# Binder swaps against a PepSY domain-containing protein

The target is a PepSY domain-containing protein: MGAMKTSIKVLSCTFALLLALWPAARADDDWRSLHDDVRAGRLVSLGSVLDWLEQHYVGNVIEVELDRDDGKVYYEIEMVGPQGQVVEFEFDAATGELVGIEGVNINGMKR

The starting minibinder is: MLSKIEQAKKLFIEMIQLLDEDPENSYEEVKELIIEFAKTIFSEEDAKELISLVNKVSKKSPQFAFFVALQFLERKAKEKGYEEFKEFWDLIQ

The two are predicted to dock like this:
């Protein structure tokens, strides 16, 4: 249980100054930022939304994307259903809530 | 020569280095390393699942592909109690 993670000490202050010189080119979609956001609880994990989909819908995932719109982060998941339906699910990545669903015969995929 | 965990750690470090050196255009190279990593550390079934998922990153973002692999690794470590996976978390702390 020795938690040495807090002892890593941020690199020198000079490193922080170098980061401050870069314009806001820090991509919010870089893996470190995404990883930190999930660990901090600012984003739900991708696995949690995939598990939720499996619990509520029948089908196979065929695409996964992360998308930003108006400052908000979304997980966009496409599934193909047992009757060939292609349905896109949009989750608010901060809350894990399903906020959009597009396709035909969606009711035919519900568990 | 190298244990499977040491081979996997080398692949993991290579992915991070590549993402740092070519943040936006390295998807195919990162994917190839994810595939090799998956085959090295996971069961055949779990490796196929991760490989299938990474292939579905439709915008071909190397950053998101690696994030997907990290999320998968963390989930499998929790589900199956793989103590050895903590070695990868030490690399990204």
């Amino acid at each position: 249980m020795g938690a040495m993670k807090t002892s890593i000490k941020v690199l020198s202050c000079t490193f922080a100054l170098l980061l401050a010189l870069w314009p806001a080119a820090r991509a919010d979609d870089d893996w470190r930022s995404l990883h930190d956001d999930v660990r901090a609880g600012r984003l739900v994990s991708l696995g949690s939304v995939l598990d939720w989909l499996e619990q509520h819908y029948v089908g196979n995932v065929i695409e996964v994307e992360l998308d930003r719109d108006d400052g908000k982060v979304y997980y966009e998941i496409e599934m193909v259903g047992p009757q060939g339906q292609v349905v896109e699910f949009e989750f608010d990545a901060a809350t894990g809530e399903l906020v959009g669903i597009e396709g035909v015969n969606i009711n035919g995929m519900k568990r | 020569m190298l244990s499977k965990i040491e081979q996997a750690k080398k692949l993991f470090i290579e992915m991070i280095q590549l993402l740092d050196e070519d943040p936006e255009n390295s998807y195919e190279e990162v994917k190839e390393l994810i595939i090799e990593f998956a085959k090295t550390i996971f069961s055949e079934e779990d490796a196929k699942e991760l490989i299938s998922l990474v292939n579905k990153v439709s915008k071909k973002s190397p950053q998101f592909a690696f994030f997907v692999a990290l999320q998968f690794l963390e989930r499998k470590a929790k589900e199956k109690g793989y103590e050895e996976f903590k070695e990868f978390w030490d690399l990204i702390q």

All structures and binding effects here are computed predictions, and none is measured experimentally.

## The target's strand and helices

Step 1 makes the binder swaps Lys56Arg, Lys59Ile and Arg75Ala, and predicted affinity decreases sharply. The salt bridges from binder Lys59 to target Asp67 and from binder Arg75 to target Asp51 disappear. The new Arg56 only grazes the target strand whose backbone the lysine hydrogen-bonds to, and the binder shifts position. Any of these losses could contribute, and the starting design remains the current lead.

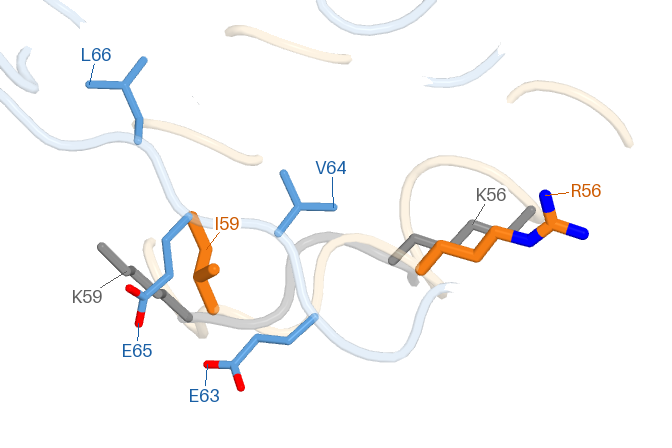
Lys56Arg and Lys59Ile near target Glu63 to Leu66, with the old binder laid onto the new pose, old side chains gray, new ones orange and target residues blue. Throughout, dashed lines are the polar contacts of just the one model drawn; the discussion ignores those that don't recur across predictions.

Step 2 combines Phe66Leu, Leu70Ile and Gln71Lys, and is expected to give a much weaker binder. In the current lead, Phe66 and Leu70 rest against target Trp31, and Gln71 against target Ser45. The variant cannot be placed reliably, so poorer packing around the tryptophan is only a possible explanation.

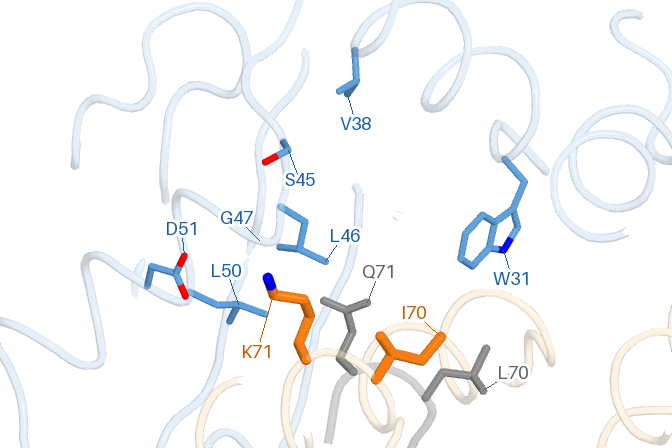
Gln71Lys and Leu70Ile with target Trp31, Val38, Ser45 and Leu46.

With Leu53Ile, Gln63His and Gln71Leu in step 3, predicted affinity decreases greatly. Binder His63 keeps the hydrogen bond to the backbone of target Trp31, while position 71 moves from target Ser45 to Val38. Binder Ile53 loses the leucine's packing against target Leu50 and Val64. Isoleucine branches closer to the backbone and may reach this hydrophobic patch less well.

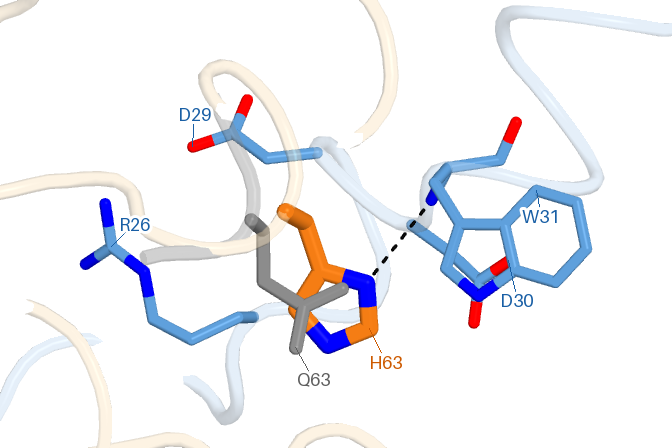
Gln63His beside target Asp29, Asp30 and Trp31.

## The strand around target Val64

Step 4 introduces Lys56Thr, Gln63Glu and Tyr82Lys, and predicted affinity is about unchanged. Binder Thr56 gives up the hydrogen bond to target Val61 but keeps its backbone pairing with target Val64, suggesting that the lysine side chain is dispensable. Binder Glu63 preserves the glutamine's contacts, and position 82 has no lasting contact in either form. The swaps are not carried forward.

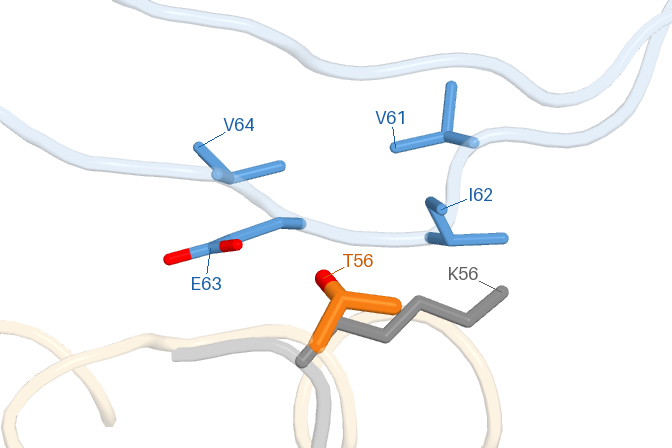
Lys56Thr alongside target Val61 to Val64.

Asp20Glu and Lys56Glu, in step 5, are expected to make a weaker binder. Binder Glu20 loses the salt bridge to target Arg32 despite keeping its charge, so side-chain length may matter. Binder Glu56 loses the hydrogen bonds to target Val61 and Val64, and lies against target Glu63, where like charges may repel.

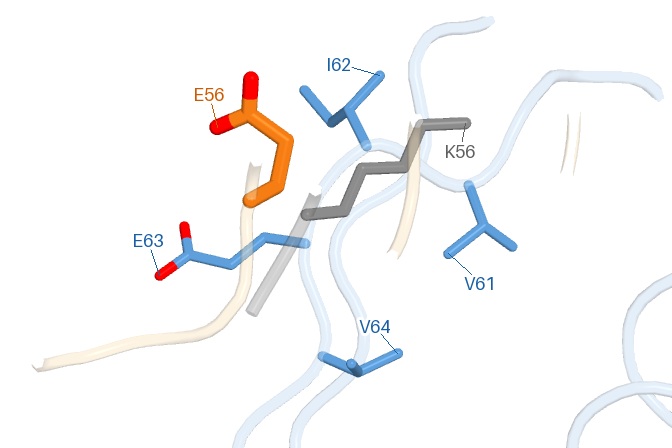
Lys56Glu alongside target Val61 to Val64.

## The hydrophobic surface between helices and strands

Step 6 pairs Lys56Leu with Phe67Tyr, and predicted affinity decreases. Binder Leu56 retains the backbone pairing, and Tyr67 keeps its ring contacts while adding a hydrogen bond to target Tyr75. However, binder Leu53 leaves target Leu50 and Val64, and binder Arg75 loses its salt bridge. These losses may outweigh the added bond.

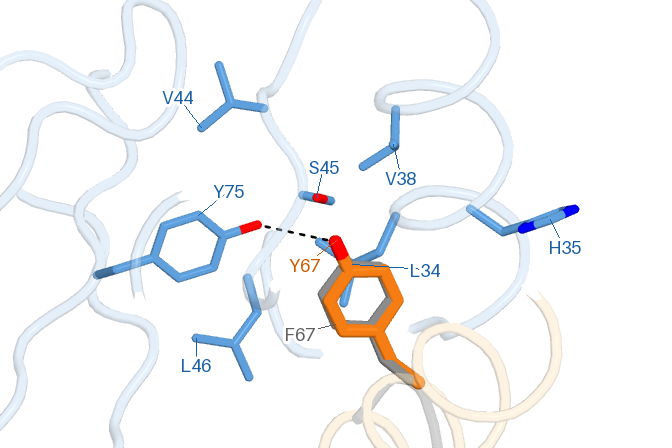
Phe67Tyr among target Leu34, His35, Val38 and Tyr75.

In step 7, Val57Phe, Val68Trp and Ile92Ser decrease predicted affinity. Binder Trp68 covers target Leu46, Leu50 and Val64, where valine only brushes Leu46, but its bulk may displace binder Leu53, which loses its packing. The small, polar Ser92 gives up the isoleucine's contacts with target Trp31 and His35. Binder position 57 stays marginal.

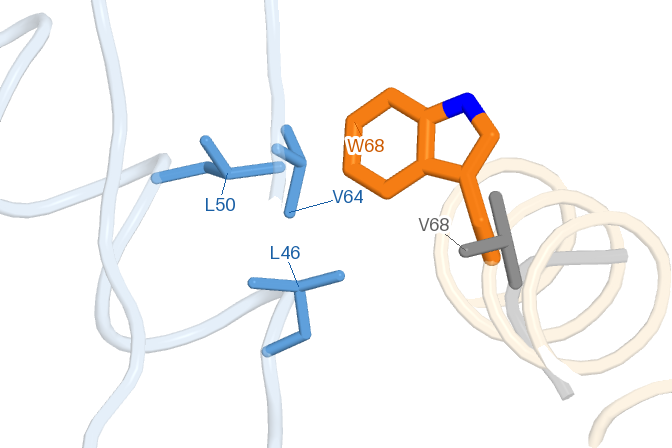
Val68Trp with target Leu46, Leu50 and Val64.

The step 8 variant, carrying Leu19Met, Asp20Leu and Phe64Ile, is expected to be a far weaker binder. Binder Met19 still meets target Trp31, but Leu20 cannot form a salt bridge with target Arg32. Binder Ile64 makes only glancing contact, whereas phenylalanine lies across target Val64, Glu65 and Leu66. The missing charge and missing ring are both plausible causes.

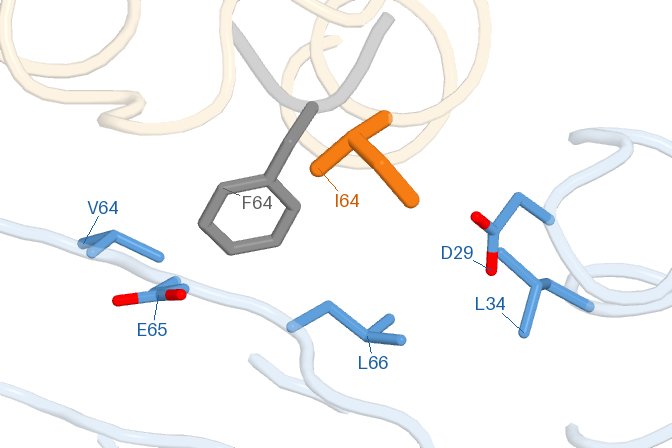
Phe64Ile near target Leu34, Val64, Glu65 and Leu66.

## The loop leading into target Trp31

Step 9 applies Gln63Glu and Gln71Asn, and predicted affinity decreases. Binder Glu63 again keeps its contacts, while the shorter Asn71 leaves target Ser45 to hydrogen-bond with the backbone of target Leu46. Binder Glu79 approaches the like-charged target Asp51, and contacts with target Leu50 and Glu65 are lost. Since Gln63Glu appears tolerated in step 4, Gln71Asn is the likelier cause, although it is not tested alone.

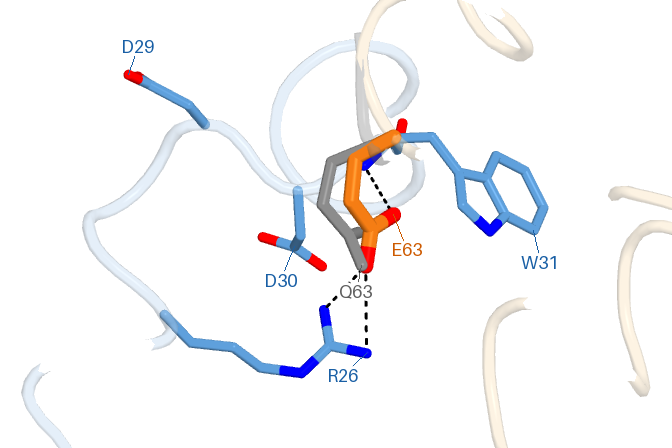
Gln63Glu beside target Asp29, Asp30 and Trp31.

Ile16Arg and Gln63Leu follow in step 10, with a large decrease in predicted affinity. Binder Arg16 still touches target Trp31 but brings charge to a hydrophobic contact. The Leu63 side chain cannot hydrogen-bond to that tryptophan's backbone. The binder also shifts, suggesting that this bond may help to orient it.

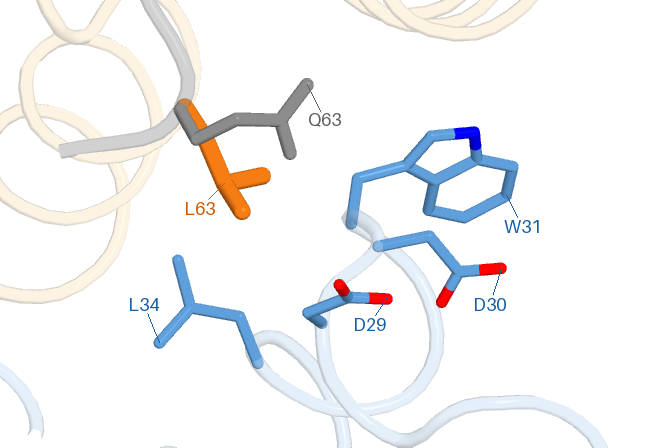
Gln63Leu near target Asp30, Trp31 and Leu34, with the old binder laid onto the new pose.

## The strand and the helix bearing target Leu50 and Asp51

Step 11 brings together Glu49Gln, Lys56Val and Trp89Leu, and predicted affinity increases. Binder Val56 sits against target Val61 and Ile62 and keeps the backbone bond to target Val64. A compact hydrophobic side chain plausibly suits these neighbours, but binder positions 49 and 89, which lack stable target contacts, may contribute indirectly. The gain comes even though binder Lys59 loses its salt bridge and Leu53 loses contact with target Val64. This variant, with all three swaps, becomes the current lead.

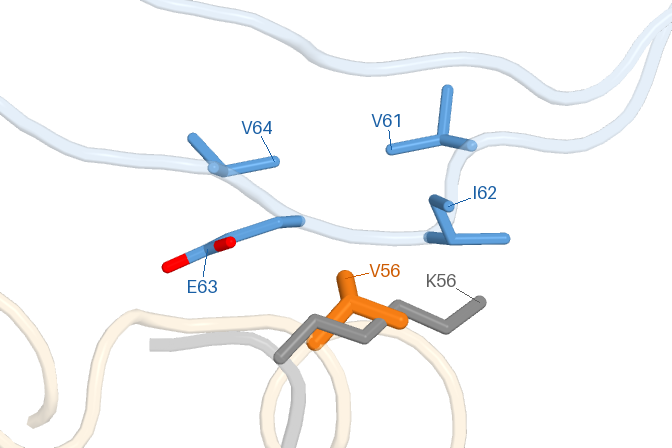
Lys56Val alongside target Val61 to Val64.

Adding Leu53Ile and Arg75Asn in step 12 is expected to give a much weaker binder than the current lead. Binder Ile53 only skims target Leu50, and the short, neutral Asn75 cannot replace the salt bridge to target Asp51. These losses echo steps 3 and 1, though their effects cannot be separated.

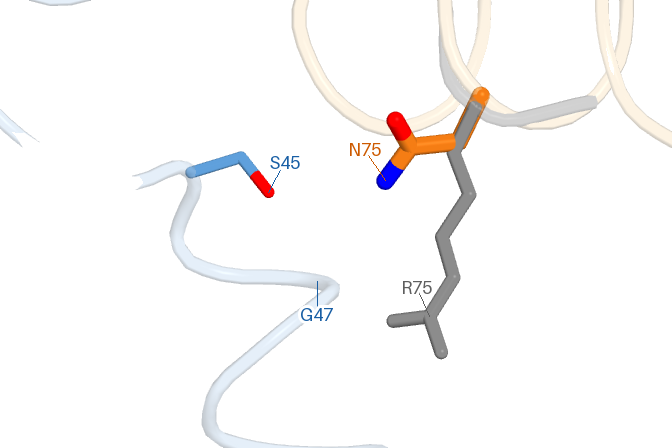
Arg75Asn near target Ser45 and Gly47, with the old binder laid onto the new pose.

Step 13 tests Val57Asp, Phe66Arg and Arg75Lys, and predicted affinity decreases steeply. No dependable arrangement of the complex emerges, so the new contacts are unknown. The first two swaps put charges where hydrophobic side chains face target Val64 and Trp31, which may be unfavorable. Whether lysine could still pair with target Asp51 remains open.

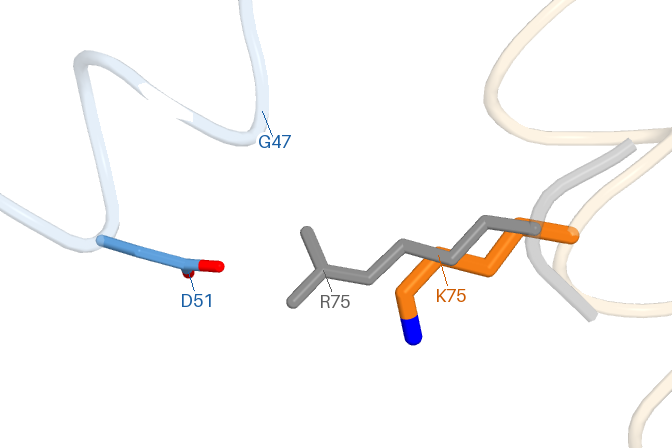
Arg75Lys near target Gly47 and Asp51, with the variant laid onto the earlier design's pose.

After Leu53Asn and Gln93Ser in step 14, the design is expected to be a far weaker binder. The polar Asn53 scarcely reaches target Leu50, which the binder's leucine contacts closely. Binder position 93 goes only from no stable contact to a faint one with target Arg39, so lost hydrophobic packing at 53 is the more likely explanation.

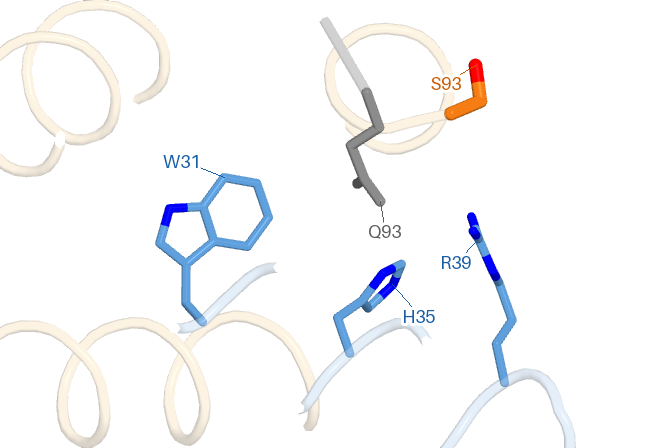
Gln93Ser with target Trp31, His35 and Arg39.

## The strand's glutamates and the face around target His35

Step 15 makes Val56Leu and Ser58His, and predicted affinity decreases. Binder Leu56 reproduces the valine's contacts, while His58 keeps the serine's and adds packing and a hydrogen bond to target Glu63. The contacts do not explain the decrease.

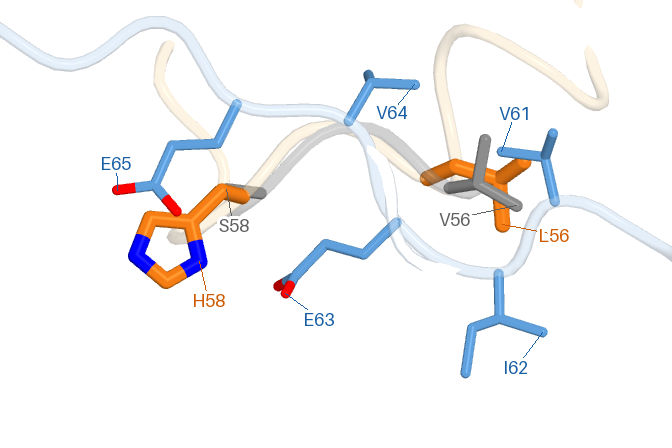
Val56Leu and Ser58His along target Val61 to Glu65.

With Ala65Leu and Ile92Val, step 16 is expected to yield a stronger binder. In the current lead, Ile92 no longer holds its initial contacts with target Trp31 and His35, and Val92 restores them. This may explain the gain, but binder position 65, with no persistent target contact before or after, could act through the binder's own fold. Both swaps are kept.

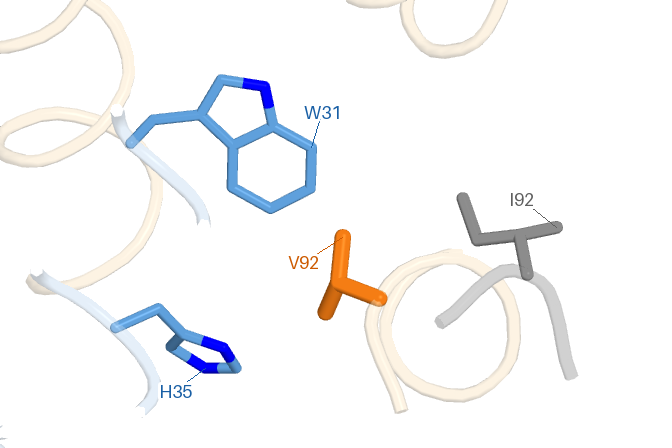
Ile92Val beside target Trp31 and His35, with the old binder laid onto the new pose.

## The whole interface

The best design comes from step 16 and carries Glu49Gln, Lys56Val, Ala65Leu, Trp89Leu and Ile92Val. Its interface is modelled with confidence, and its predicted affinity is far higher than that of the starting design.

Its sequence is: MLSKIEQAKKLFIEMIQLLDEDPENSYEEVKELIIEFAKTIFSEEDAKQLISLVNVVSKKSPQFLFFVALQFLERKAKEKGYEEFKEFLDLVQ

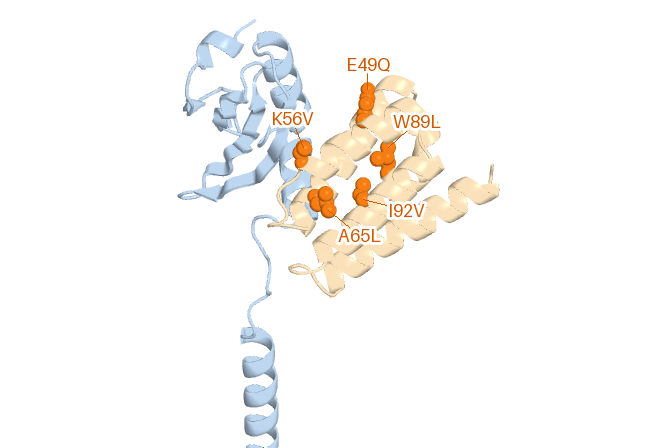
The final complex, with the target pale blue, the binder pale orange and side chains that differ from the start as orange spheres.

Because every step combines swaps, preferences at single positions are inferences. The predictions favor a hydrophobic surround for target Trp31 and His35, supplied by binder Ile16, Leu19, Phe66, Leu70 and Val92. They also favor phenylalanine at binder position 64, across the target strand, and at 67, against target Leu34, His35 and Val38. Binder position 53 appears to need leucine against target Leu50, since every variant replacing it has much lower predicted affinity. Along the strand, the favored arrangement has compact binder residues, Val56 and Ser58, whose backbones pair with target Val64.

Around this core, the predictions favor binder Asp20 opposite target Arg32, binder Arg75 opposite target Asp51, and a polar side chain at binder position 63 that can bond to the backbone of target Trp31. They argue against removing these partners, adding charge to the hydrophobic cluster around the tryptophan, placing an acid at binder position 56, or enlarging a side chain to gain contacts at the expense of existing ones.